What makes a minibinder better against a BLUF domain-containing protein from Polaromonas?

The target is a BLUF domain-containing protein from unclassified Polaromonas, possibly just one domain of it. BLUF domains are known as flavin-binding blue-light sensors. The binder is a small helical protein.

Target sequence: MPALHSIVYTSTAVHPMNSGDLDALLVDARNFNRQNAITGVLLHSGNNFMQCFEGPEDAVQQVYQRILGSRKHTDVLEFMNLPIQKRTFSDWAMGSATTTPSELLALSTAQWSQLTSELTFSPFTPPGLAVLQVFWSMRQSSH

Starting binder sequence: HPMTGEERERDRERRARLTRERFELVREAVLLVKDYMSKEQLFDFVDYLSNSLKKNFKTEEDYQEFYNGLKEVVRSL

A model of the two together, with the target as the first chain:
């Protein structure tokens, strides 16, 4: 089996994105991810994104190069870029959650909130997953 | 293409904000996992996340301040 790889990063949106903009971005990402066996989640809060994506190393690195070159965001901060043993988001081509009220993303945001309430941590948990959860919880509790 | 004084000040403010945001995320991640890891494992956790972020610092001094601050968080637990 090809080795699995995972990347976690944050970035700052160049322009505020409304729910329609987010939905369009997610459609394209989900189509690409299905074709390349990539799974993951994109979190949005204020002007910030945080994403975790996982899959075969070549595909993950290819997606990451496109992300680094995107003009839709800046200030990319890489928190994790390492091999993993198993997927965290195996059922999600691109899960999504936003702290901005959104009819389009209400279901996926609820699914993410449920997943995070069920996550457990161990000394073997990839460090980027802890940062992913903190990103979400800090922004929910603040607003 | 030298930056103006105003551009230099905006760039410094942006980098400082990003450093504070990164610090807070990693600090809160340490607090999230502290009951599942030994102190040695928490230092390794901080080491990994700090090293991943090292290339985003303009100077070694700024990086070391960030990294040492996170190590102090672990020590205080």
């Amino acid at each position: 089996m090809p080795a699995l790889h995972s990347i976690v990063y944050t970035s700052t949106a160049v322009h505020p994105m409304n729910s329609g903009d987010l939905d369009a971005l997610l459609v394209d990402a989900r189509n690409f991810n299905r074709q390349n066996a990539i799974t993951g989640v994109l979190l949005h809060s204020g002007n910030n994104f945080m994403q975790c994506f996982e899959g075969p190393e070549d595909a993950v690195q290819q997606v990451y190069q496109r992300i680094l070159g995107s003009r839709k965001h800046t200030d990319v901060l890489e928190f994790m870029n390492l091999p993993i043993q198993k997927r965290t988001f195996s059922d999600w081509a691109m899960g999504s959650a936003t702290t901005t009220p959104s009819e389009l993303l209400a279901l996926s945001t609820a699914q993410w909130s449920q997943l995070t309430s069920e996550l457990t941590f161990s000394p073997f948990t990839p460090p980027g997953l802890a940062v992913l959860q903190v990103f979400w919880s800090m922004r929910q509790s603040s607003h | 293409h030298p930056m103006t004084g105003e551009e230099r000040e905006r760039d410094r403010e942006r980098r400082a904000r990003l450093t504070r945001e990164r610090f807070e995320l990693v600090r809160e991640a340490v607090l999230l996992v502290k009951d599942y890891m030994s102190k040695e494992q928490l230092f390794d956790f901080v080491d990994y996340l700090s090293n991943s972020l090292k290339k985003n610092f303009k100077t070694e001094e700024d990086y070391q301040e960030f990294y040492n601050g996170l190590k102090e968080v672990v020590r205080s637990l």

Everything here is computed, not measured: the structures are models, and each verdict on binding is a prediction drawn from how the modelled interface scores. Whether any of these designs really binds is unknown.

In the starting model, two binder helices lie across a largely greasy site. Its middle is the target's Phe79 and Leu77 on a strand, beside Ala130, Val131 and Val134 on a helix. Phe121 and Pro123 sit in a loop at one end, while Asp75 and Glu78 supply negative charge. Binder Leu25, Leu32, Leu49 and Leu53 cover the greasy part, Arg14 pairs with Asp75, and Lys55 pairs with Glu78. Each mutant below is made from the working design, meaning the best so far, and replaces it only if predicted to be better.

1. Leu53 to Arg. If this swap is tested, the prediction is that it should come out far behind the working design. Position 53 is on the binder's second helix, where Leu lies against the target's Leu77 and Phe79. Arg keeps only slight contact with Leu77 and Asp75, and the whole pose shifts. Probably a charged side chain is a poor replacement for a greasy one here. The starting design stays.

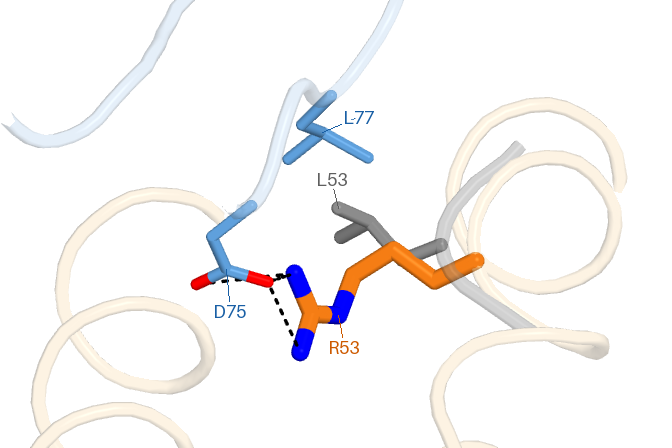
Close-up of Leu53 to Arg, with the old side chain gray, the new one orange and target residues Asp75 and Leu77 blue; the old binder is laid onto the new pose. Each close-up shows one of several predicted models, with close polar atoms joined by dashes; the text follows the consensus of the predictions, so the two can differ.

2. Leu18 to Ala with Val33 to Ile. With both swaps installed, the binder is predicted to prove a far inferior one. Both positions are on the first helix: Leu18 rests on the target's Asp75 and Val33 on its Phe121. The model can't place this mutant with confidence, so there are no new contacts to compare. Ala is smaller and may cover less, but the pair can't be separated. The working design is unchanged.

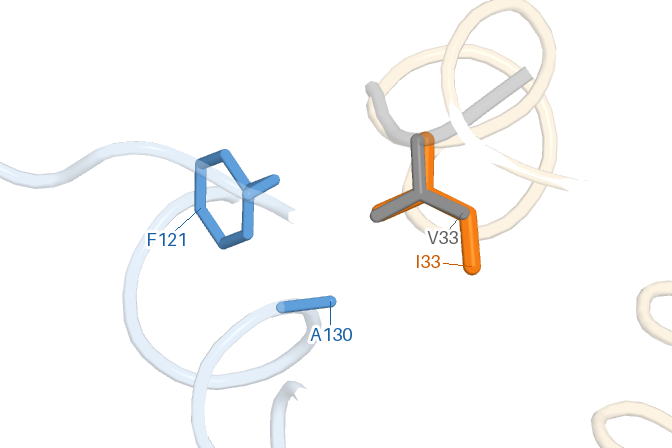
Close-up of Val33 to Ile, with target residues Phe121 and Ala130.

3. Val26 to Tyr. Predicted binding by this mutant trails that of the working design by a wide margin. Val26 sits on the first helix and makes only light contact with the target's Phe79. With Tyr there, the model finds no placement it trusts. A plausible reading is that the much larger ring doesn't fit so close to the target. Val26 stays.

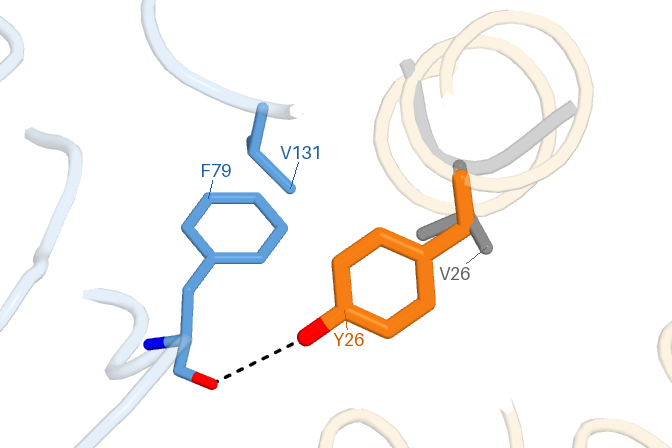
Close-up of Val26 to Tyr, with target residues Phe79 and Val131.

4. Glu28 to Asp. For this swap, the model expects binding to fall sharply. Glu28, on the first helix, lies along the target's Val134 and Met138. Asp keeps the charge but is shorter, so it may reach those residues less well. That is only a guess, because the mutant's pose isn't reliable enough to read contacts from. Glu28 stays.

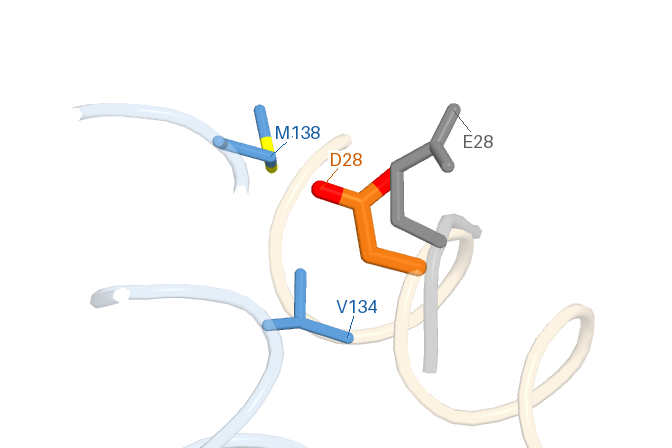
Close-up of Glu28 to Asp, with target residues Val134 and Met138; the variant is laid onto the earlier design's pose.

5. Leu18 to Ala with Ala29 to Leu. With these swaps in place, binding to the target is predicted to be much weaker than for the working design. Leu18 touches the target's Asp75, and Ala29, also on the first helix, sits against Ala130 and Val131. Again the model settles on no dependable pose. Leu may be too big for the spot Ala29 fills, but the Leu18 change could equally be to blame. Neither swap is kept.

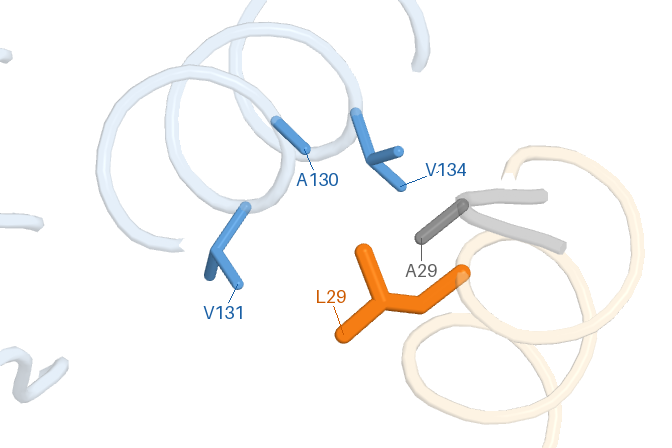
Close-up of Ala29 to Leu, with target residues Ala130, Val131 and Val134.

6. Leu25 to Phe with Leu49 to Phe. The thing to know about this pair is that it is predicted to weaken the interaction with the target severely. Leu25 (first helix) and Leu49 (second helix) both cover the target's Phe79 and Val131. Phe25 picks up Met50 and Met138 but loses Val134, while Phe49 keeps the contacts Leu had. Nearby, Glu24 and Glu28 let go of Met138, and Ala29 lets go of Val131. Perhaps the bulkier rings disturb their neighbours. Both Leu residues stay.

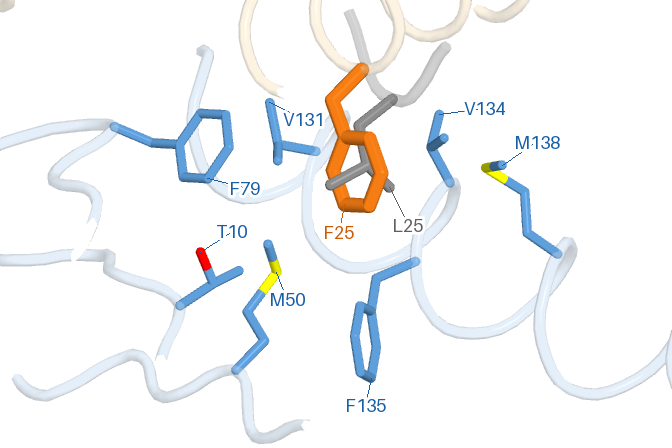
Close-up of Leu25 to Phe, with target residues Thr10, Met50, Phe79, Val131, Val134, Phe135 and Met138.

7. Arg14 to Leu. If this swap is tested, it should come out far behind the working design, according to the model. Arg14, on the first helix, forms a salt bridge with the target's Asp75. Leu has no charge to offer that acid, which likely accounts for some of the loss. The mutant has no trustworthy pose, so the rest can't be traced. Arg14 stays.

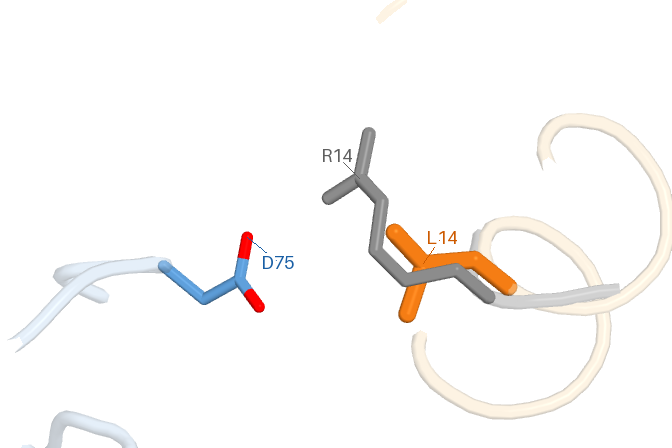
Close-up of Arg14 to Leu, with target residue Asp75; the variant is laid onto the earlier design's pose.

8. Glu21 to Gln with Met37 to Tyr. With both swaps installed, the binder is predicted to prove a superior one. Glu21, on the first helix, has no steady contact, and Gln21 only brushes the target's Asn48 and Leu77. In the loop between the helices, Met37 touches Pro123. Tyr37 keeps that contact, adds Ser122 and hydrogen-bonds to Ser122's backbone. An aromatic side chain with a polar group seems to suit this loop, though the pair was only tried together. Both swaps carry forward.

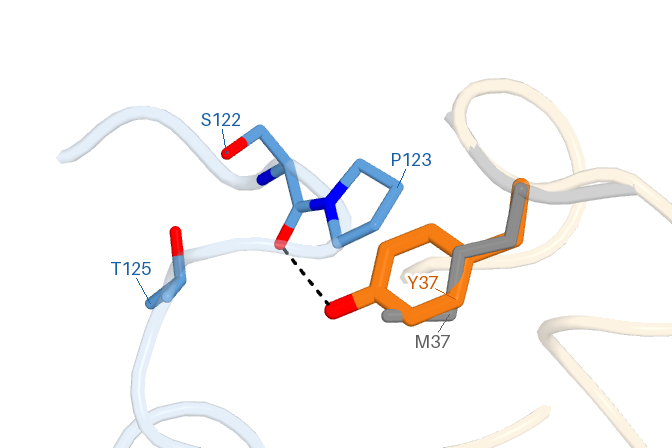
Close-up of Met37 to Tyr, with target residues Ser122, Pro123 and Thr125.

9. Leu49 to Arg. Predicted binding by this mutant trails far behind that of the working design. Leu49, on the second helix, is wedged among the target's Phe79, Pro127 and Val131. Arg keeps just a slight touch on Phe79, the pose shifts, and Leu32 and Gln41 lose loop contacts. A charge is probably unwelcome in such greasy surroundings. Leu49 stays.

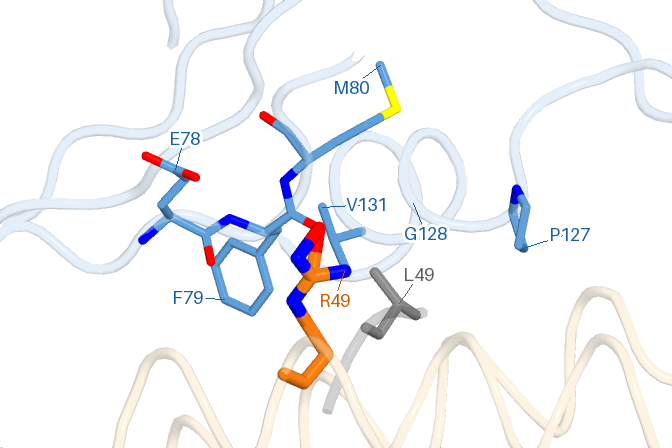
Close-up of Leu49 to Arg, with target residues Glu78, Phe79, Met80, Pro127, Gly128 and Val131.

10. Phe23 to Tyr with Gln41 to Asp. For this pair, the model expects binding to rise. Position 23, on the first helix, has no steady target contact before or after. Position 41, on the second helix, rests on the target's Pro123 either way, and Tyr36 even loses Phe121. The contacts don't explain the gain, and neither swap can claim it alone. Both carry forward.

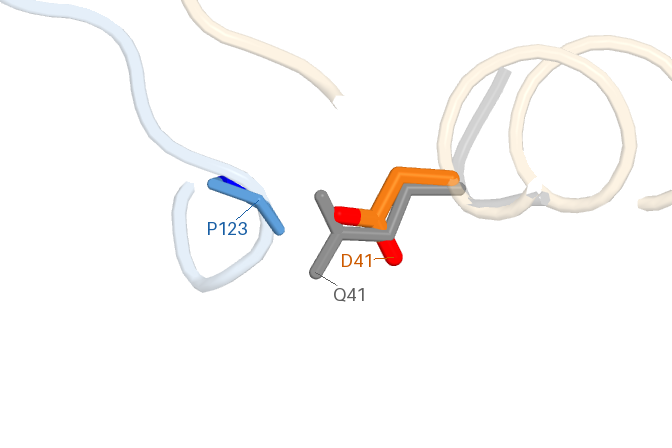
Close-up of Gln41 to Asp, with target residue Pro123.

11. Arg22 to Met. With this swap in place, binding to the target is predicted to be stronger than for the working design. Position 22, on the first helix, lies against the target's Leu77 before and after. Met is uncharged and greasy, probably a better match for Leu77 than Arg. Elsewhere, Arg17 gains a salt bridge with Asp75, while Leu25 loses Val131. Met22 carries forward.

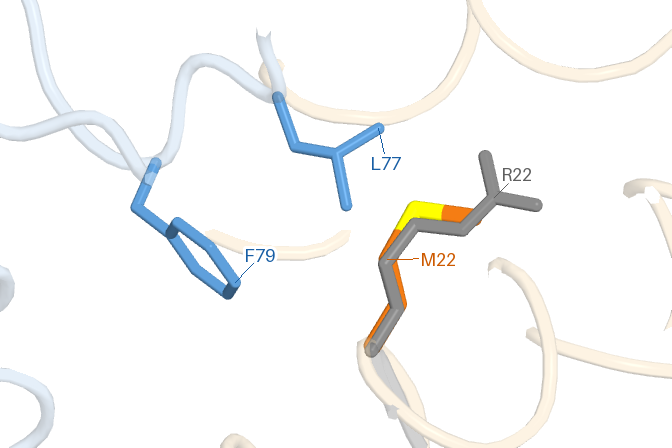
Close-up of Arg22 to Met, with target residues Leu77 and Phe79.

12. Glu28 to Asp, now in the updated background. The thing to know about this swap is that it is predicted to leave the interaction with the target about as it was. Asp28 keeps the target's Val134 but loses Met138, as a shorter side chain might. Leu25 picks up Met138 and Val131, which may compensate. The same swap looked very costly in the starting design, so its effect depends on its surroundings. With no clear gain, Glu28 stays.

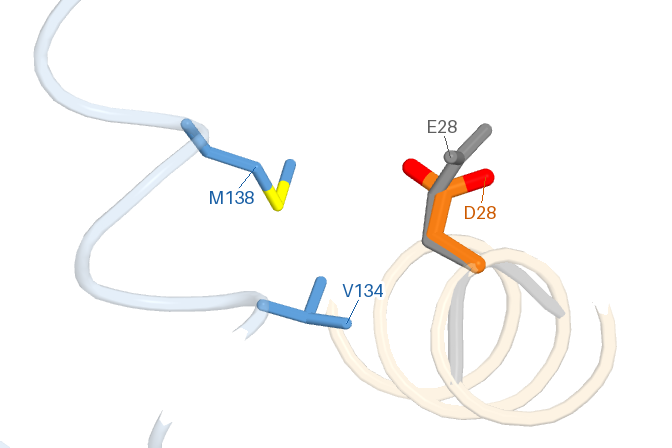
Close-up of Glu28 to Asp, with target residues Val134 and Met138.

13. Arg17 to Lys with Glu28 to Leu. If this pair is tested, the model says it should come out far behind the working design. Both positions are on the first helix. Lys17 loses Arg17's salt bridge with the target's Asp75, and Leu28 keeps neither Val134 nor Met138. The pose also shifts, so the loss can't be pinned on one swap. Lys keeps the positive charge, so charge alone evidently doesn't secure that bridge. Neither is kept.

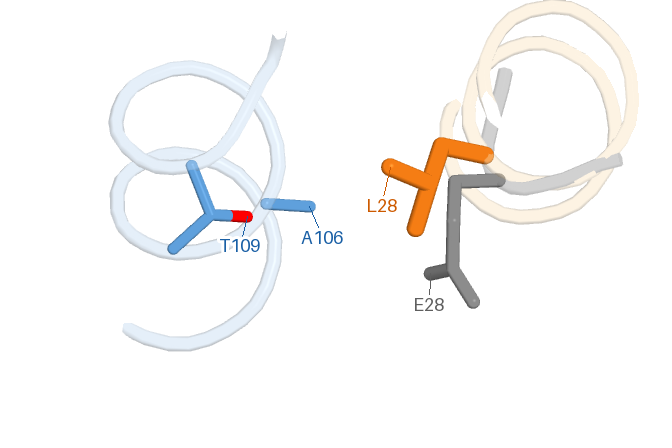
Close-up of Glu28 to Leu, with target residues Ala106 and Thr109; the old binder is laid onto the new pose.

14. Gln21 to Tyr. With this swap installed, the binder is predicted to prove an equivalent one. Gln21 only grazes the target's Thr10, Asn48 and Leu77, and Tyr21 does the same while also grazing Phe135. Tyr36 regains Phe121, but Arg17 loses its salt bridge with Asp75. Position 21 seems too peripheral for the larger ring to matter much. Gln21 stays.

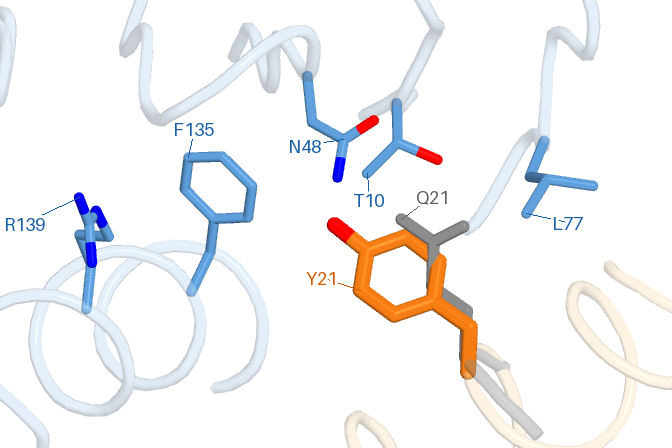
Close-up of Gln21 to Tyr, with target residues Thr10, Asn48, Leu77, Phe135 and Arg139.

15. Gln21 to Met. Predicted binding by this mutant resembles that of the working design. Met21 makes the same faint contacts with the target's Thr10, Asn48 and Leu77 as Gln21. Tyr36 gains Phe121, while Leu53 loses Leu77 and Lys55 no longer lies against Glu78. Trading a polar side chain for a greasy one probably changes little where contact is this light. Gln21 stays.

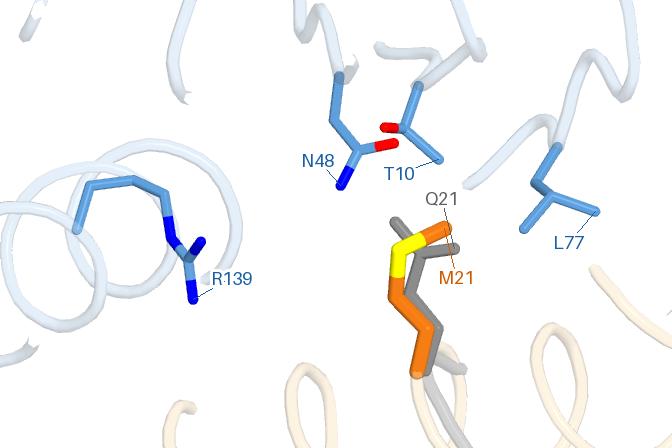
Close-up of Gln21 to Met, with target residues Thr10, Asn48, Leu77 and Arg139.

16. Leu25 to Val with Ser52 to His. For this pair, the model expects binding to fall. Val25 keeps the target's Phe79 and gains Val131 but loses Phe135, perhaps because it is smaller. On the second helix, Ser52 hydrogen-bonds to the backbone of Glu78 and Phe79. His52 has a hydrogen bond to Glu78 instead, and adds Asn81. The two effects can't be separated. Neither swap is kept.

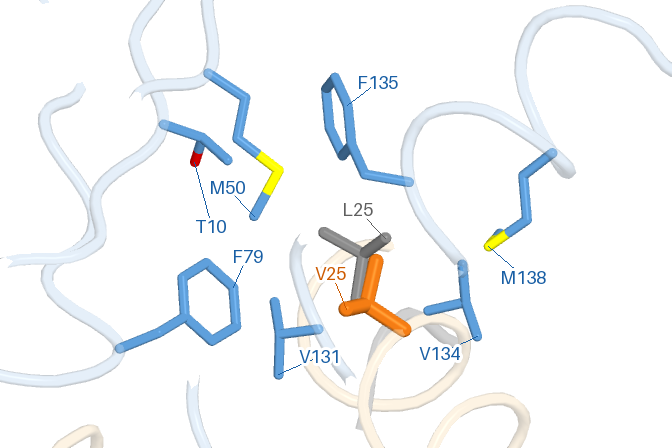
Close-up of Leu25 to Val, with target residues Thr10, Met50, Phe79, Val131, Val134, Phe135 and Met138.

17. Arg14 to Ser with Leu25 to Phe. With these swaps in place, binding to the target is predicted to be weaker than for the working design. Phe25 holds the target's Phe79 and Phe135 and adds Thr10, Val131 and Val134. Ser14, however, has no charge and loses the salt bridge with Asp75, which may outweigh the added contact. Val26 and Leu53 also lose touch with Phe79 and Leu77 respectively. Arg14 and Leu25 stay.

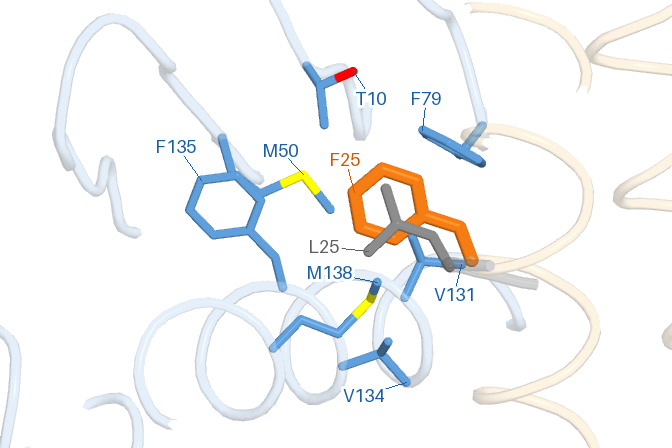
Close-up of Leu25 to Phe, with target residues Thr10, Met50, Phe79, Val131, Val134, Phe135 and Met138.

18. Ser52 to Tyr. The thing to know about this swap is that it is predicted to weaken the interaction with the target badly. Tyr52 spreads over the target's Glu78, Phe79, Met80 and Asn81 and hydrogen-bonds to Asn81's backbone. Yet Ser52's own backbone-directed bonds are gone, and Tyr48 loses both Met80 and its bond to Asn81's backbone. The large ring probably crowds Tyr48 out. Ser52 stays.

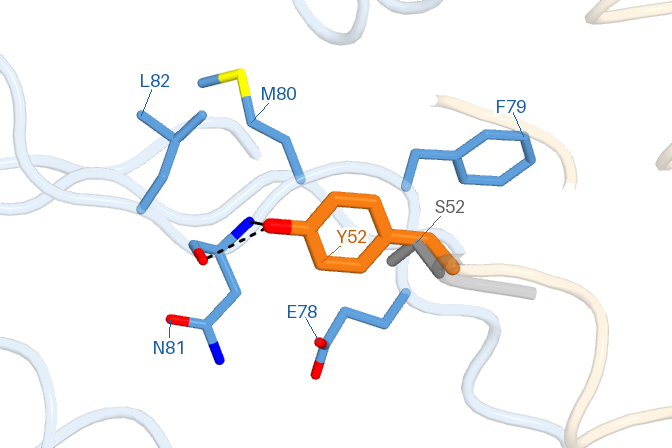
Close-up of Ser52 to Tyr, with target residues Glu78, Phe79, Met80, Asn81 and Leu82.

The overall best is therefore the Arg22 to Met mutant, which also carries Glu21 to Gln, Phe23 to Tyr, Met37 to Tyr and Gln41 to Asp. It is predicted to bind far better than the starting design.

Final binder sequence: HPMTGEERERDRERRARLTRQMYELVREAVLLVKDYYSKEDLFDFVDYLSNSLKKNFKTEEDYQEFYNGLKEVVRSL

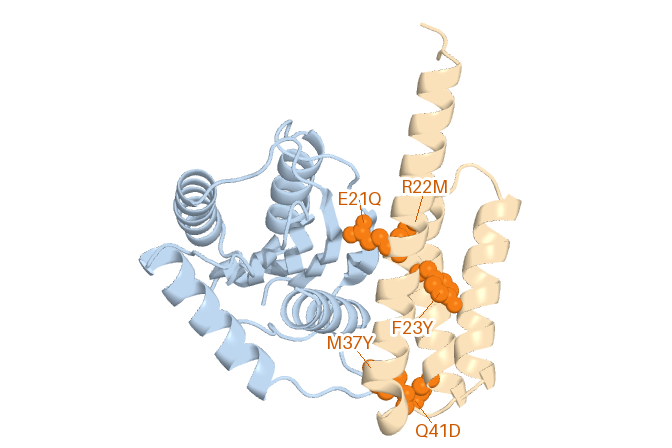
The whole final complex, target pale blue and binder pale orange, with the side chains that differ from the start shown as orange spheres.

So what does this target want from a binder? The predictions favor a greasy core facing Phe79, Leu77, Pro127 and Val131. Leu49 and Leu53 carry much of it, and Arg at either is predicted to be very costly. Leu25 belongs there too: Phe and Val both came with losses, but always alongside another swap, so the case for Leu is suggestive only. Met22 is the clearest gain, since it was tried alone: an uncharged, greasy side chain over Leu77 in place of a charged one.

Around that core, the predictions favor a positive charge facing Asp75. Arg14 is the better supported, and Arg17 may help. Small side chains look best at Val26 and Ser52, where Tyr is predicted to hurt badly, and perhaps at Ala29. By the Phe121 to Pro123 loop, Tyr37 looks promising, though it arrived with Gln21. Asp41 arrived with Tyr23, and its benefit is unexplained.

Position 21 tolerates Gln, Tyr or Met about equally, so it's a poor place to look for gains. Glu28 is a safe choice, since Asp ranges from harmful to neutral depending on the background. Above all, the predictions advise against putting charge into the greasy core, or a bulky ring where a small side chain already fits.